Minibinder design against the MGS-like domain of PurH

Target, the MGS-like domain of the bifunctional purine biosynthesis protein PurH from Burkholderia mallei: MIKQALISVSDKTGIVDFAKALSALGVKLLSTGGTAKLLADAGLPVTEVADYTGFPEMLDGRVKTLHPKVHGGILARRDLPEHMQALEAHGIPTIDLLVVNLYPFVQTIAKDDCTLADAIENIDIGGPTMLRSAAKNHRDVTVVV

Starting binder, 64 residues: ESLDEFARRFAREMVRVFGEEDIGMTEDEMAEYARRMLEEAKRQGRYEEIMGPFKTNLMILLDQ

The two are predicted to dock like this:
Amino acid sequence: MIKQALISVSDKTGIVDFAKALSALGVKLLSTGGTAKLLADAGLPVTEVADYTGFPEMLDGRVKTLHPKVHGGILARRDLPEHMQALEAHGIPTIDLLVVNLYPFVQTIAKDDCTLADAIENIDIGGPTMLRSAAKNHRDVTVVV
Amino acid sequence: ESLDEFARRFAREMVRVFGEEDIGMTEDEMAEYARRMLEEAKRQGRYEEIMGPFKTNLMILLDQ
Repeated sequence: MIKQALISVSDKTGIVDFAKALSALGVKLLSTGGTAKLLADAGLPVTEVADYTGFPEMLDGRVKTLHPKVHGGILARRDLPEHMQALEAHGIPTIDLLVVNLYPFVQTIAKDDCTLADAIENIDIGGPTMLRSAAKNHRDVTVVV
Repeated sequence: ESLDEFARRFAREMVRVFGEEDIGMTEDEMAEYARRMLEEAKRQGRYEEIMGPFKTNLMILLDQ
């Protein structure tokens, strides 16, 4: 059963309608950046990851999804009581669905005026780590790319 | 165990499980990230709230 989804996409086509369907099924929504703003502007009850973790932006925003409350919720094996008890003891809800498009790095570096600094700023460091975490726990976490 | 010792242990396990390339950080950078986050948690009066999840993640990583 999917209780909570993290949605952070570069391609926003159809994402509002998809998120509305999830919200109507009672799925809690976490999101970041422009995706979070888009969903909130559409009236959806979405939690920004920074509010979920309660931490200010660090390292220019590159690491906000690297927070242990995010990764713990993805990585914990639901069949292991020790993992689930630890999540509960520390108020870490599970993240059962990841909806991510990897940041469009190729599109960024194709621009005439792209600098190395611009290319680095457009890489979402947390995204690959979230996908790796979900792959290690593929039985319990669904990924939509 | 000191905060610095914990941050180093956490960083070592993150790098072991995921690799520096997938993280985009060296082990040293990851340790500094963990240390800074826990020190900020202390300044906010939220140390145990944040240390708990760090310890939880470390336990999960050690099962990898």

The site spans the target's stretch from T53 to I92 and a second segment from I125 to K136, mixing helices with loops. All structures and binding outcomes here come from computation, not experiment. Each step mutates the binder and is compared with the parent sequence, meaning the best design so far. At first this is the starting binder, which cannot be placed on the target with confidence.

Step 1. R46->K with Q64->I ranks about level with the parent sequence, which is kept. The first mutation exchanges one positive side chain for another in helix 3, and the second makes the last residue hydrophobic. Neither design has a reliable pose, so there are no contacts to compare.

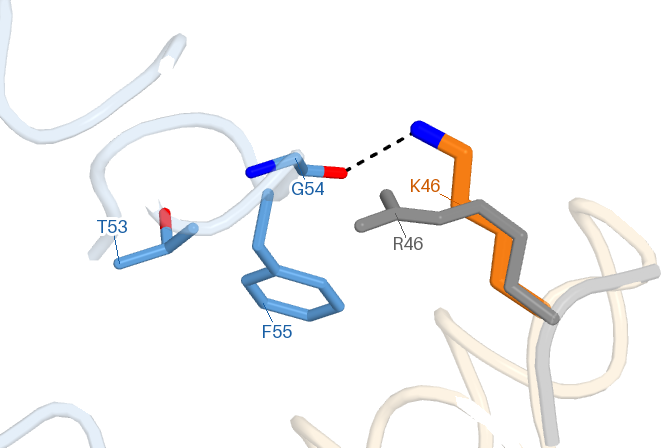
R46->K near target T53, G54 and F55, with the old side chain in gray, the new one in orange and target residues in blue. The close-ups each come from a single predicted structure, whose polar contacts are dashed; the text follows the consensus of the predictions, so the two can differ.

Step 2. R46->I with F54->L is predicted to impair binding and is dropped. Helix 3 gives up a charge and an aromatic ring for aliphatic side chains. The binder's placement remains uncertain, leaving the decline unexplained.

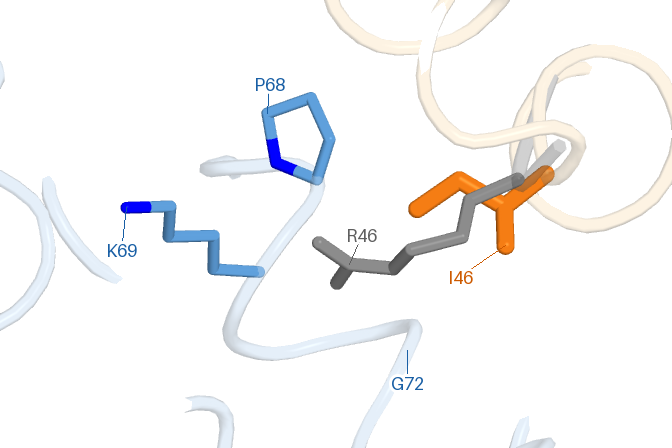
R46->I near target P68, K69 and G72, with the earlier binder laid onto the new pose.

Step 3. I23->V with N57->I ranks worse, so the parent sequence stands. A side chain in the loop after helix 1 shrinks, and a polar one in helix 3 becomes hydrophobic and beta-branched. Without a trustworthy pose, neither change can be tied to a contact.

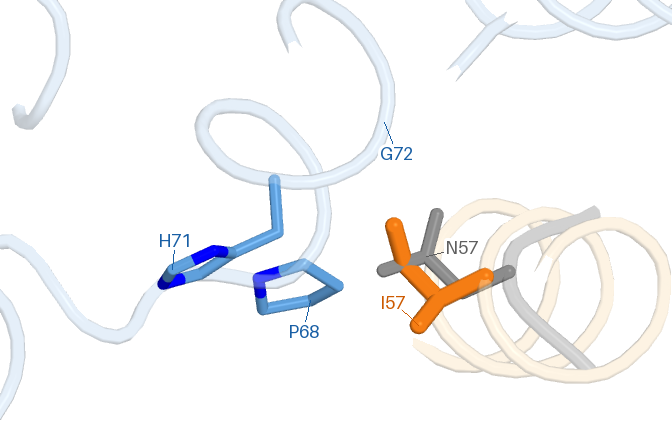
N57->I with target P68, H71 and G72.

Step 4. For D22->T with F54->M, the predicted effect is negative, and both are discarded. The loop loses an acid and helix 3 trades a ring for a flexible chain. Again the model settles on no dependable binding mode.

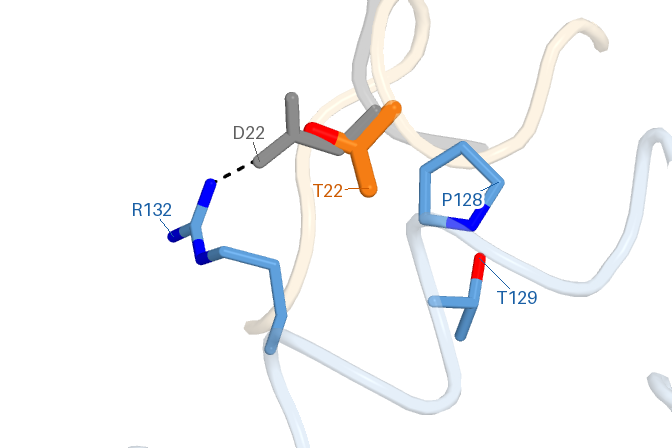
D22->T with target P128, T129 and R132.

Step 5. P53->Y with T56->V is predicted to stabilize the complex greatly, and this design becomes the parent sequence. The binder now has a well-defined pose. In helix 3, Y53 lies against target H67, P68, K69, H90 and I92, while V56 meets target A86, H90 and I92. Removing proline probably regularizes the helix, and tyrosine offers a broad face to the target's rings. Valine keeps threonine's shape but replaces its hydroxyl with a methyl, which should suit this largely nonpolar patch. The two mutations arrive together, so they share the credit.

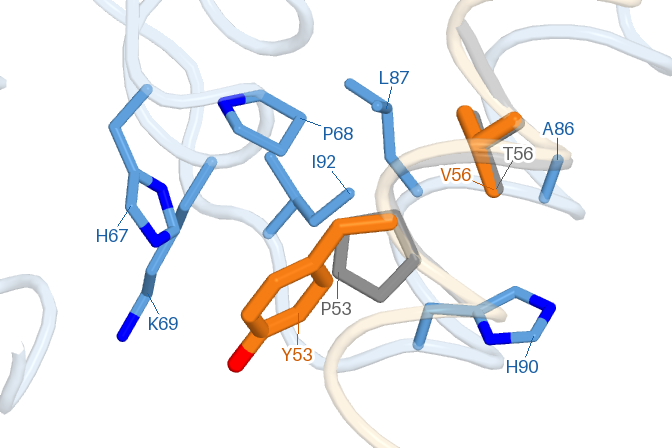
P53->Y and T56->V with target H67, P68, K69, A86, H90 and I92.

Step 6. A41->V with R46->M is predicted to be very harmful and is rejected. In the parent sequence, A41 in helix 2 only grazes target F55, whereas R46 rests on that ring and hydrogen-bonds to the backbone of target T53 and G54. The mutant no longer has a reliable pose. Methionine cannot replace arginine's hydrogen bonds, a plausible cause, though the bulkier valine may also disturb packing.

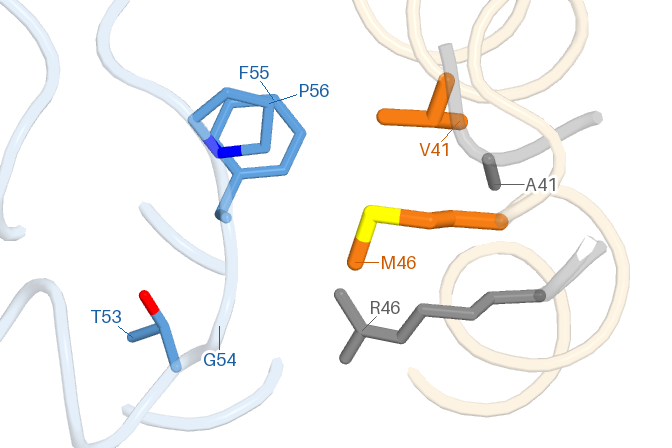
R46->M and A41->V with target T53, G54 and F55.

Step 7. E40->D with V56->I ranks far worse, and neither is kept. Position 40 in helix 2 contacts target F55 with either acid. I56 still meets target A86 and H90 but loses I92, and binder M59 comes away from target A86. The extra carbon may fit poorly and shift helix 3, although aspartate's weak helix propensity could also contribute.

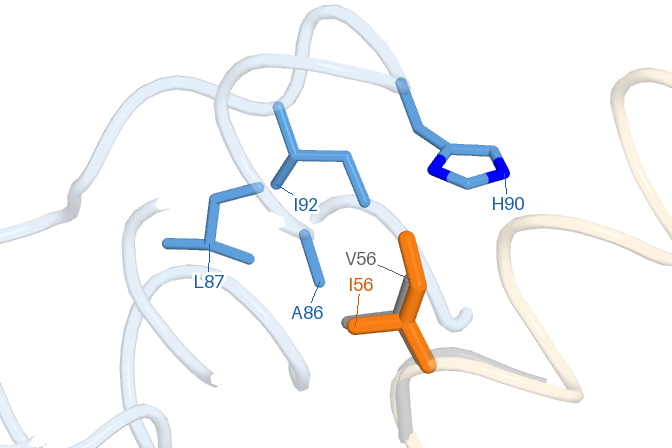
V56->I with target A86, L87, H90 and I92.

Step 8. I50->M with N57->L is predicted to improve binding, giving a new parent sequence. Both lie in helix 3. M50 retains isoleucine's contact with target F55 and also reaches target H67. N57 hydrogen-bonds to target H71 and the backbone of P68 and G72, whereas L57 simply packs against P68 and H71. Binder M14 and F18 lose target H71, and Y53 loses target H90. Better nonpolar fit may outweigh these losses. Hydrophobicity at 57 is no guarantee, since the isoleucine design ranks worse in step 3, albeit with another partner mutation and no defined pose.

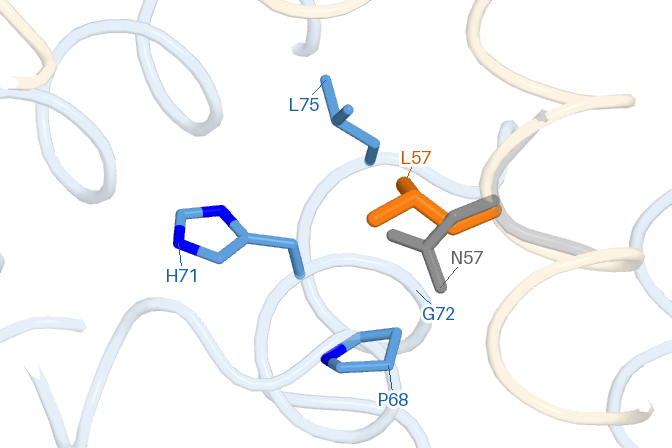
N57->L with target P68, H71, G72 and L75.

Step 9. F18->T with L61->I is predicted to destabilize the complex and is set aside. In helix 1, F18 covers target T129, R132 and S133, but the small threonine reaches only R132. Binder D22 also loses its backbone hydrogen bond to target T129, while M50 gains target P68. Position 61 in helix 3 hardly touches target L75 in either form, so the reduced coverage around 18 is the likelier cause.

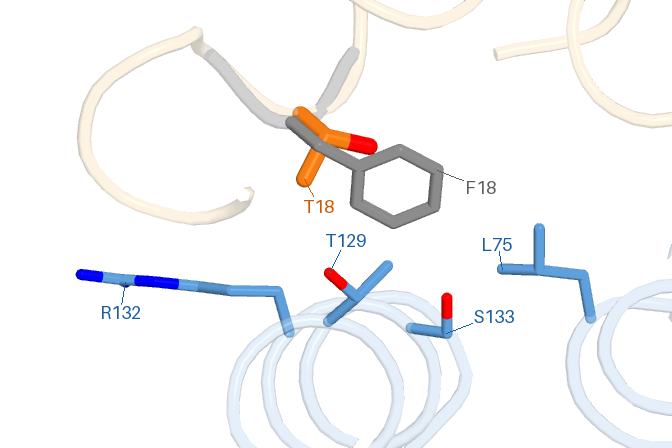
F18->T with target L75, T129, R132 and S133.

Step 10. F18->L with D22->S ranks better, and both pass into the parent sequence. L18 gives up target T129 but stays against R132 and S133. In the loop, S22 keeps the backbone hydrogen bond to target T129 and the packing on R132, losing aspartate's salt bridge to that arginine. The salt bridge therefore appears dispensable in this pairing. Leucine may fit more comfortably than the ring, but the contacts alone do not explain the gain.

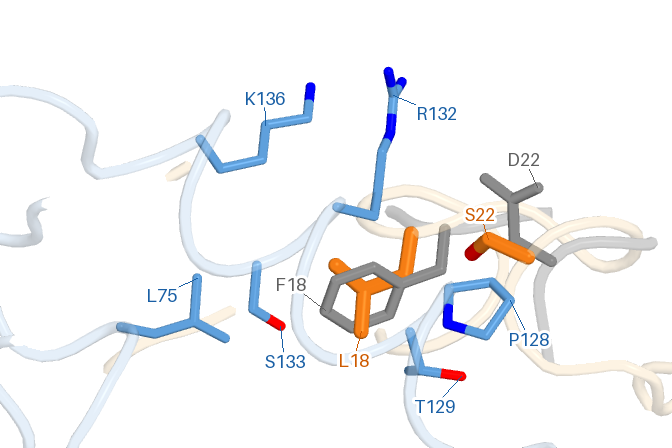
F18->L and D22->S with target T129, R132, S133 and K136.

Step 11. R46->Y with G52->A is predicted to be harmful, leaving the parent sequence in place. Y46 leans on target F55 but loses arginine's hydrogen bonds to the backbone of target T53 and G54. A52, also in helix 3, packs against target H90, which glycine only brushes, and binder M59 loses target A86. As in step 6, the decline accompanies removal of arginine, suggesting that its backbone bonds matter in this pose.

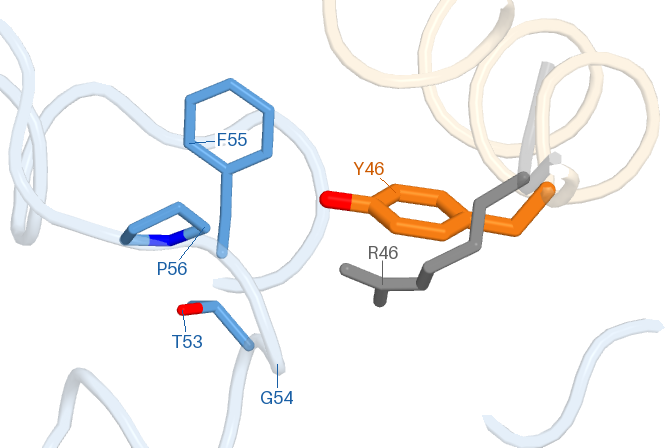
R46->Y with target T53, G54 and F55.

Step 12. M30->L with F54->Y is predicted to be harmless but brings no gain, so it is not adopted. In helix 2, L30 lacks methionine's steady contact with target L66, and M37 loses target H67. Y54 sits on target P68 just as phenylalanine does. The added hydroxyl seems tolerated, and the lost contacts have little net effect here.

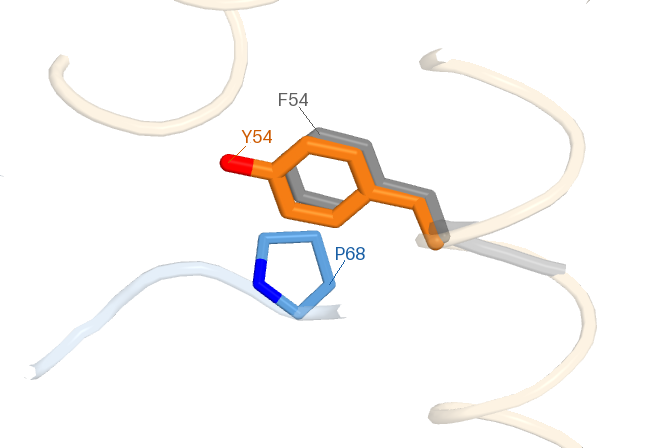
F54->Y with target P68.

Step 13. For E40->L with D63->E, the predicted effect is neutral, and the parent sequence is unchanged. L40 holds target F55 but lets go of M58. At the end of helix 3, E63 preserves aspartate's hydrogen bond and packing with target H83, while bringing its charge close to target E82. Either acid seems able to serve the histidine, with no evident advantage for the longer one.

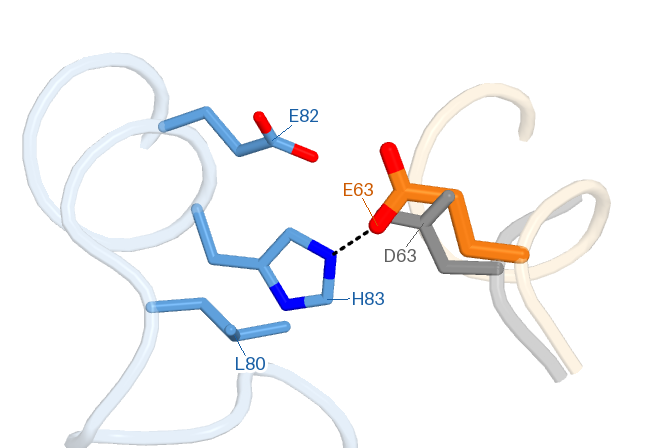
D63->E with target L80, E82 and H83.

Step 14. L18->Y with M25->L is predicted to impair binding and is not carried forward. Y18 adds packing on target T129, a hydrogen bond to S133 and a backbone hydrogen bond with R132. Binder M59 gains target E82, and Q64 gains target L75. In the loop, however, L25 only skims target L66, against which methionine packs. That loss, or the cost of burying a large polar ring, may outweigh the new contacts.

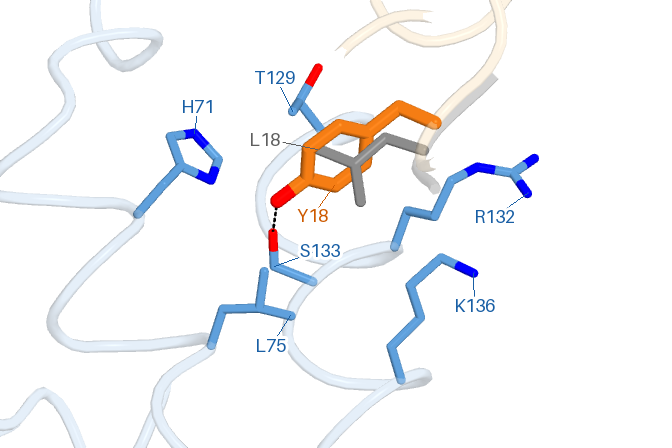
L18->Y with target T129, R132, S133 and K136.

Step 15. V17->K with Y33->F is predicted to destabilize the complex severely, so both are dropped. In helix 1, valine's packing against target K136 gives way to a backbone hydrogen bond, and the new lysine puts a positive charge near another. In helix 2, F33 keeps target V63 and L66 but loses tyrosine's contact with target L59. Charge repulsion and thinner packing are both possible causes.

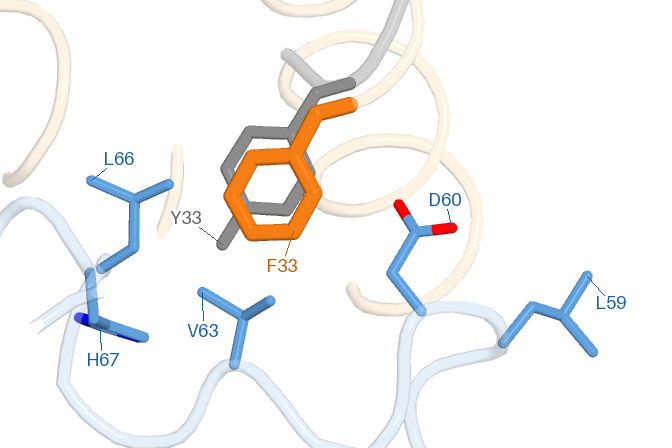
Y33->F with target L59, V63 and L66.

Step 16. R36->H with E40->K ranks about the same, and the parent sequence stays. Both are in helix 2. H36 packs on target M58, where arginine only brushes target M58 and L59, while K40 keeps target F55 and loses M58. With glutamate, leucine and lysine designs all ranking alike, position 40 probably contributes through its carbon chain more than its charge.

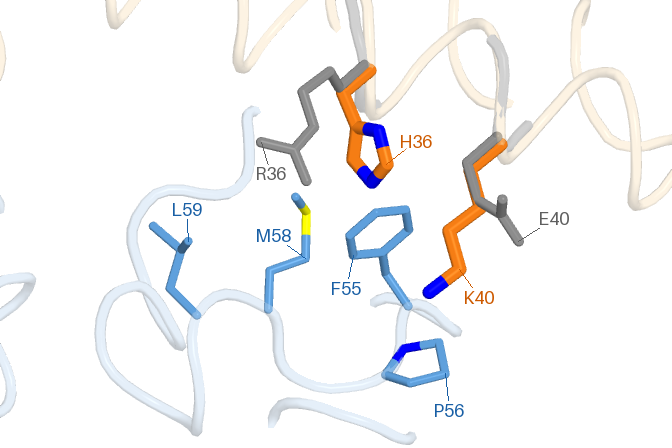
E40->K and R36->H with target F55, M58 and L59.

Step 17. L18->V with Q44->E ranks much worse and is rejected. V18 contacts target T129 and R132 but no longer S133, while binder M14 gains target H71. Position 44 in helix 2 remains at the fringe of target F55. Like threonine in step 9, valine is short, beta-branched and misses target S133, which points to position 18, though the new charge at 44 cannot be excluded.

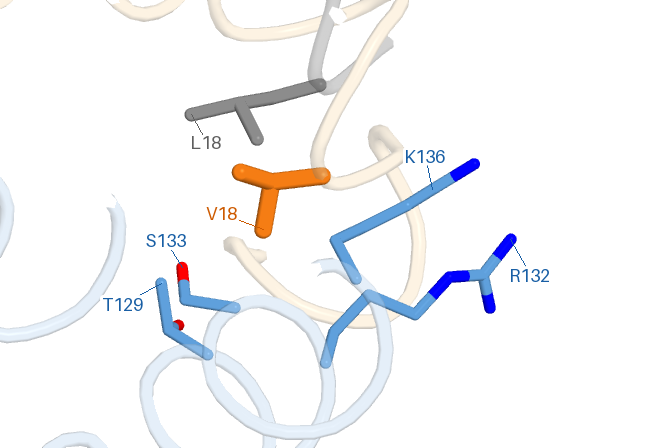
L18->V with target T129, R132 and S133.

Step 18. For S22->I with F54->W, the predicted effect is negative, and neither is retained. I22 keeps serine's contacts and adds packing on target P128 and T129. W54 still meets only target P68. Binder M37 trades target H67 for L59, and Y53 regains target H90. The added bulk may strain the fit, but the contacts give no clear reason for the decline.

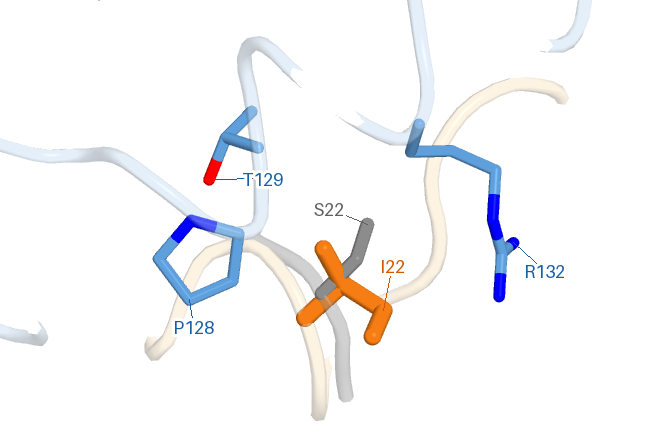
S22->I with target P128, T129 and R132.

The best design is the one from step 10. It carries F18->L, D22->S, I50->M, P53->Y, T56->V and N57->L, ranks far better than the start and has a confidently predicted interface.

Final binder: ESLDEFARRFAREMVRVLGEESIGMTEDEMAEYARRMLEEAKRQGRYEEMMGYFKVLLMILLDQ

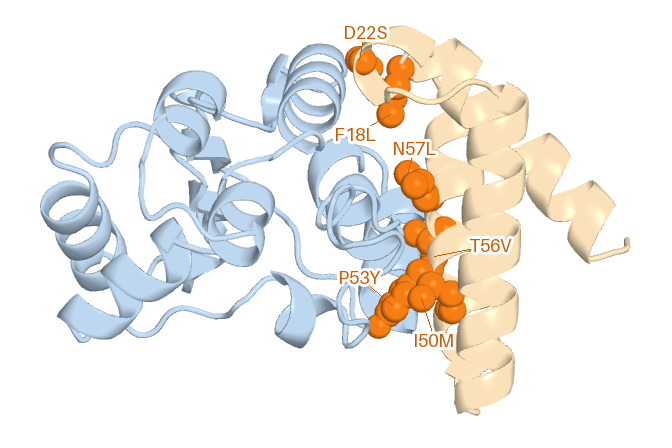
The final complex, with the target in pale blue, the binder in pale orange and side chains that differ from the start as orange spheres.

The predictions favor a largely nonpolar face on binder helix 3, though paired mutations make each single preference an inference. Its center is tyrosine at 53 against target H67, P68, K69 and I92, with a compact valine at 56 against target A86, H90 and I92. Around these, the favored residues are methionine at 50 on target F55 and H67, phenylalanine or tyrosine at 54 on target P68, and leucine at 57 on target P68 and H71. Binder M59 and I60, never varied, extend this face toward target H83. At the ends of the helix, the models favor arginine at 46 for the backbone of target T53 and G54, and accept either acid at 63 for target H83.

Elsewhere, the predictions favor valine at 17 against target K136, leucine at 18 against target R132 and S133, and a small serine at 22, with its backbone hydrogen bond to target T129. Binder I23, M25 and Y33 cover target L66, with Y33 also reaching target L59 and V63. Position 40 accepts long side chains of varied charge.

The models argue against proline at 53, isoleucine at 56, uncharged replacements at 46, and short beta-branched residues at 18. Lysine at 17 with phenylalanine at 33 is also best avoided. Larger side chains at 18, 22 and 54 appear in designs that gain contacts yet rank worse, so the predictions favor close fit over added bulk.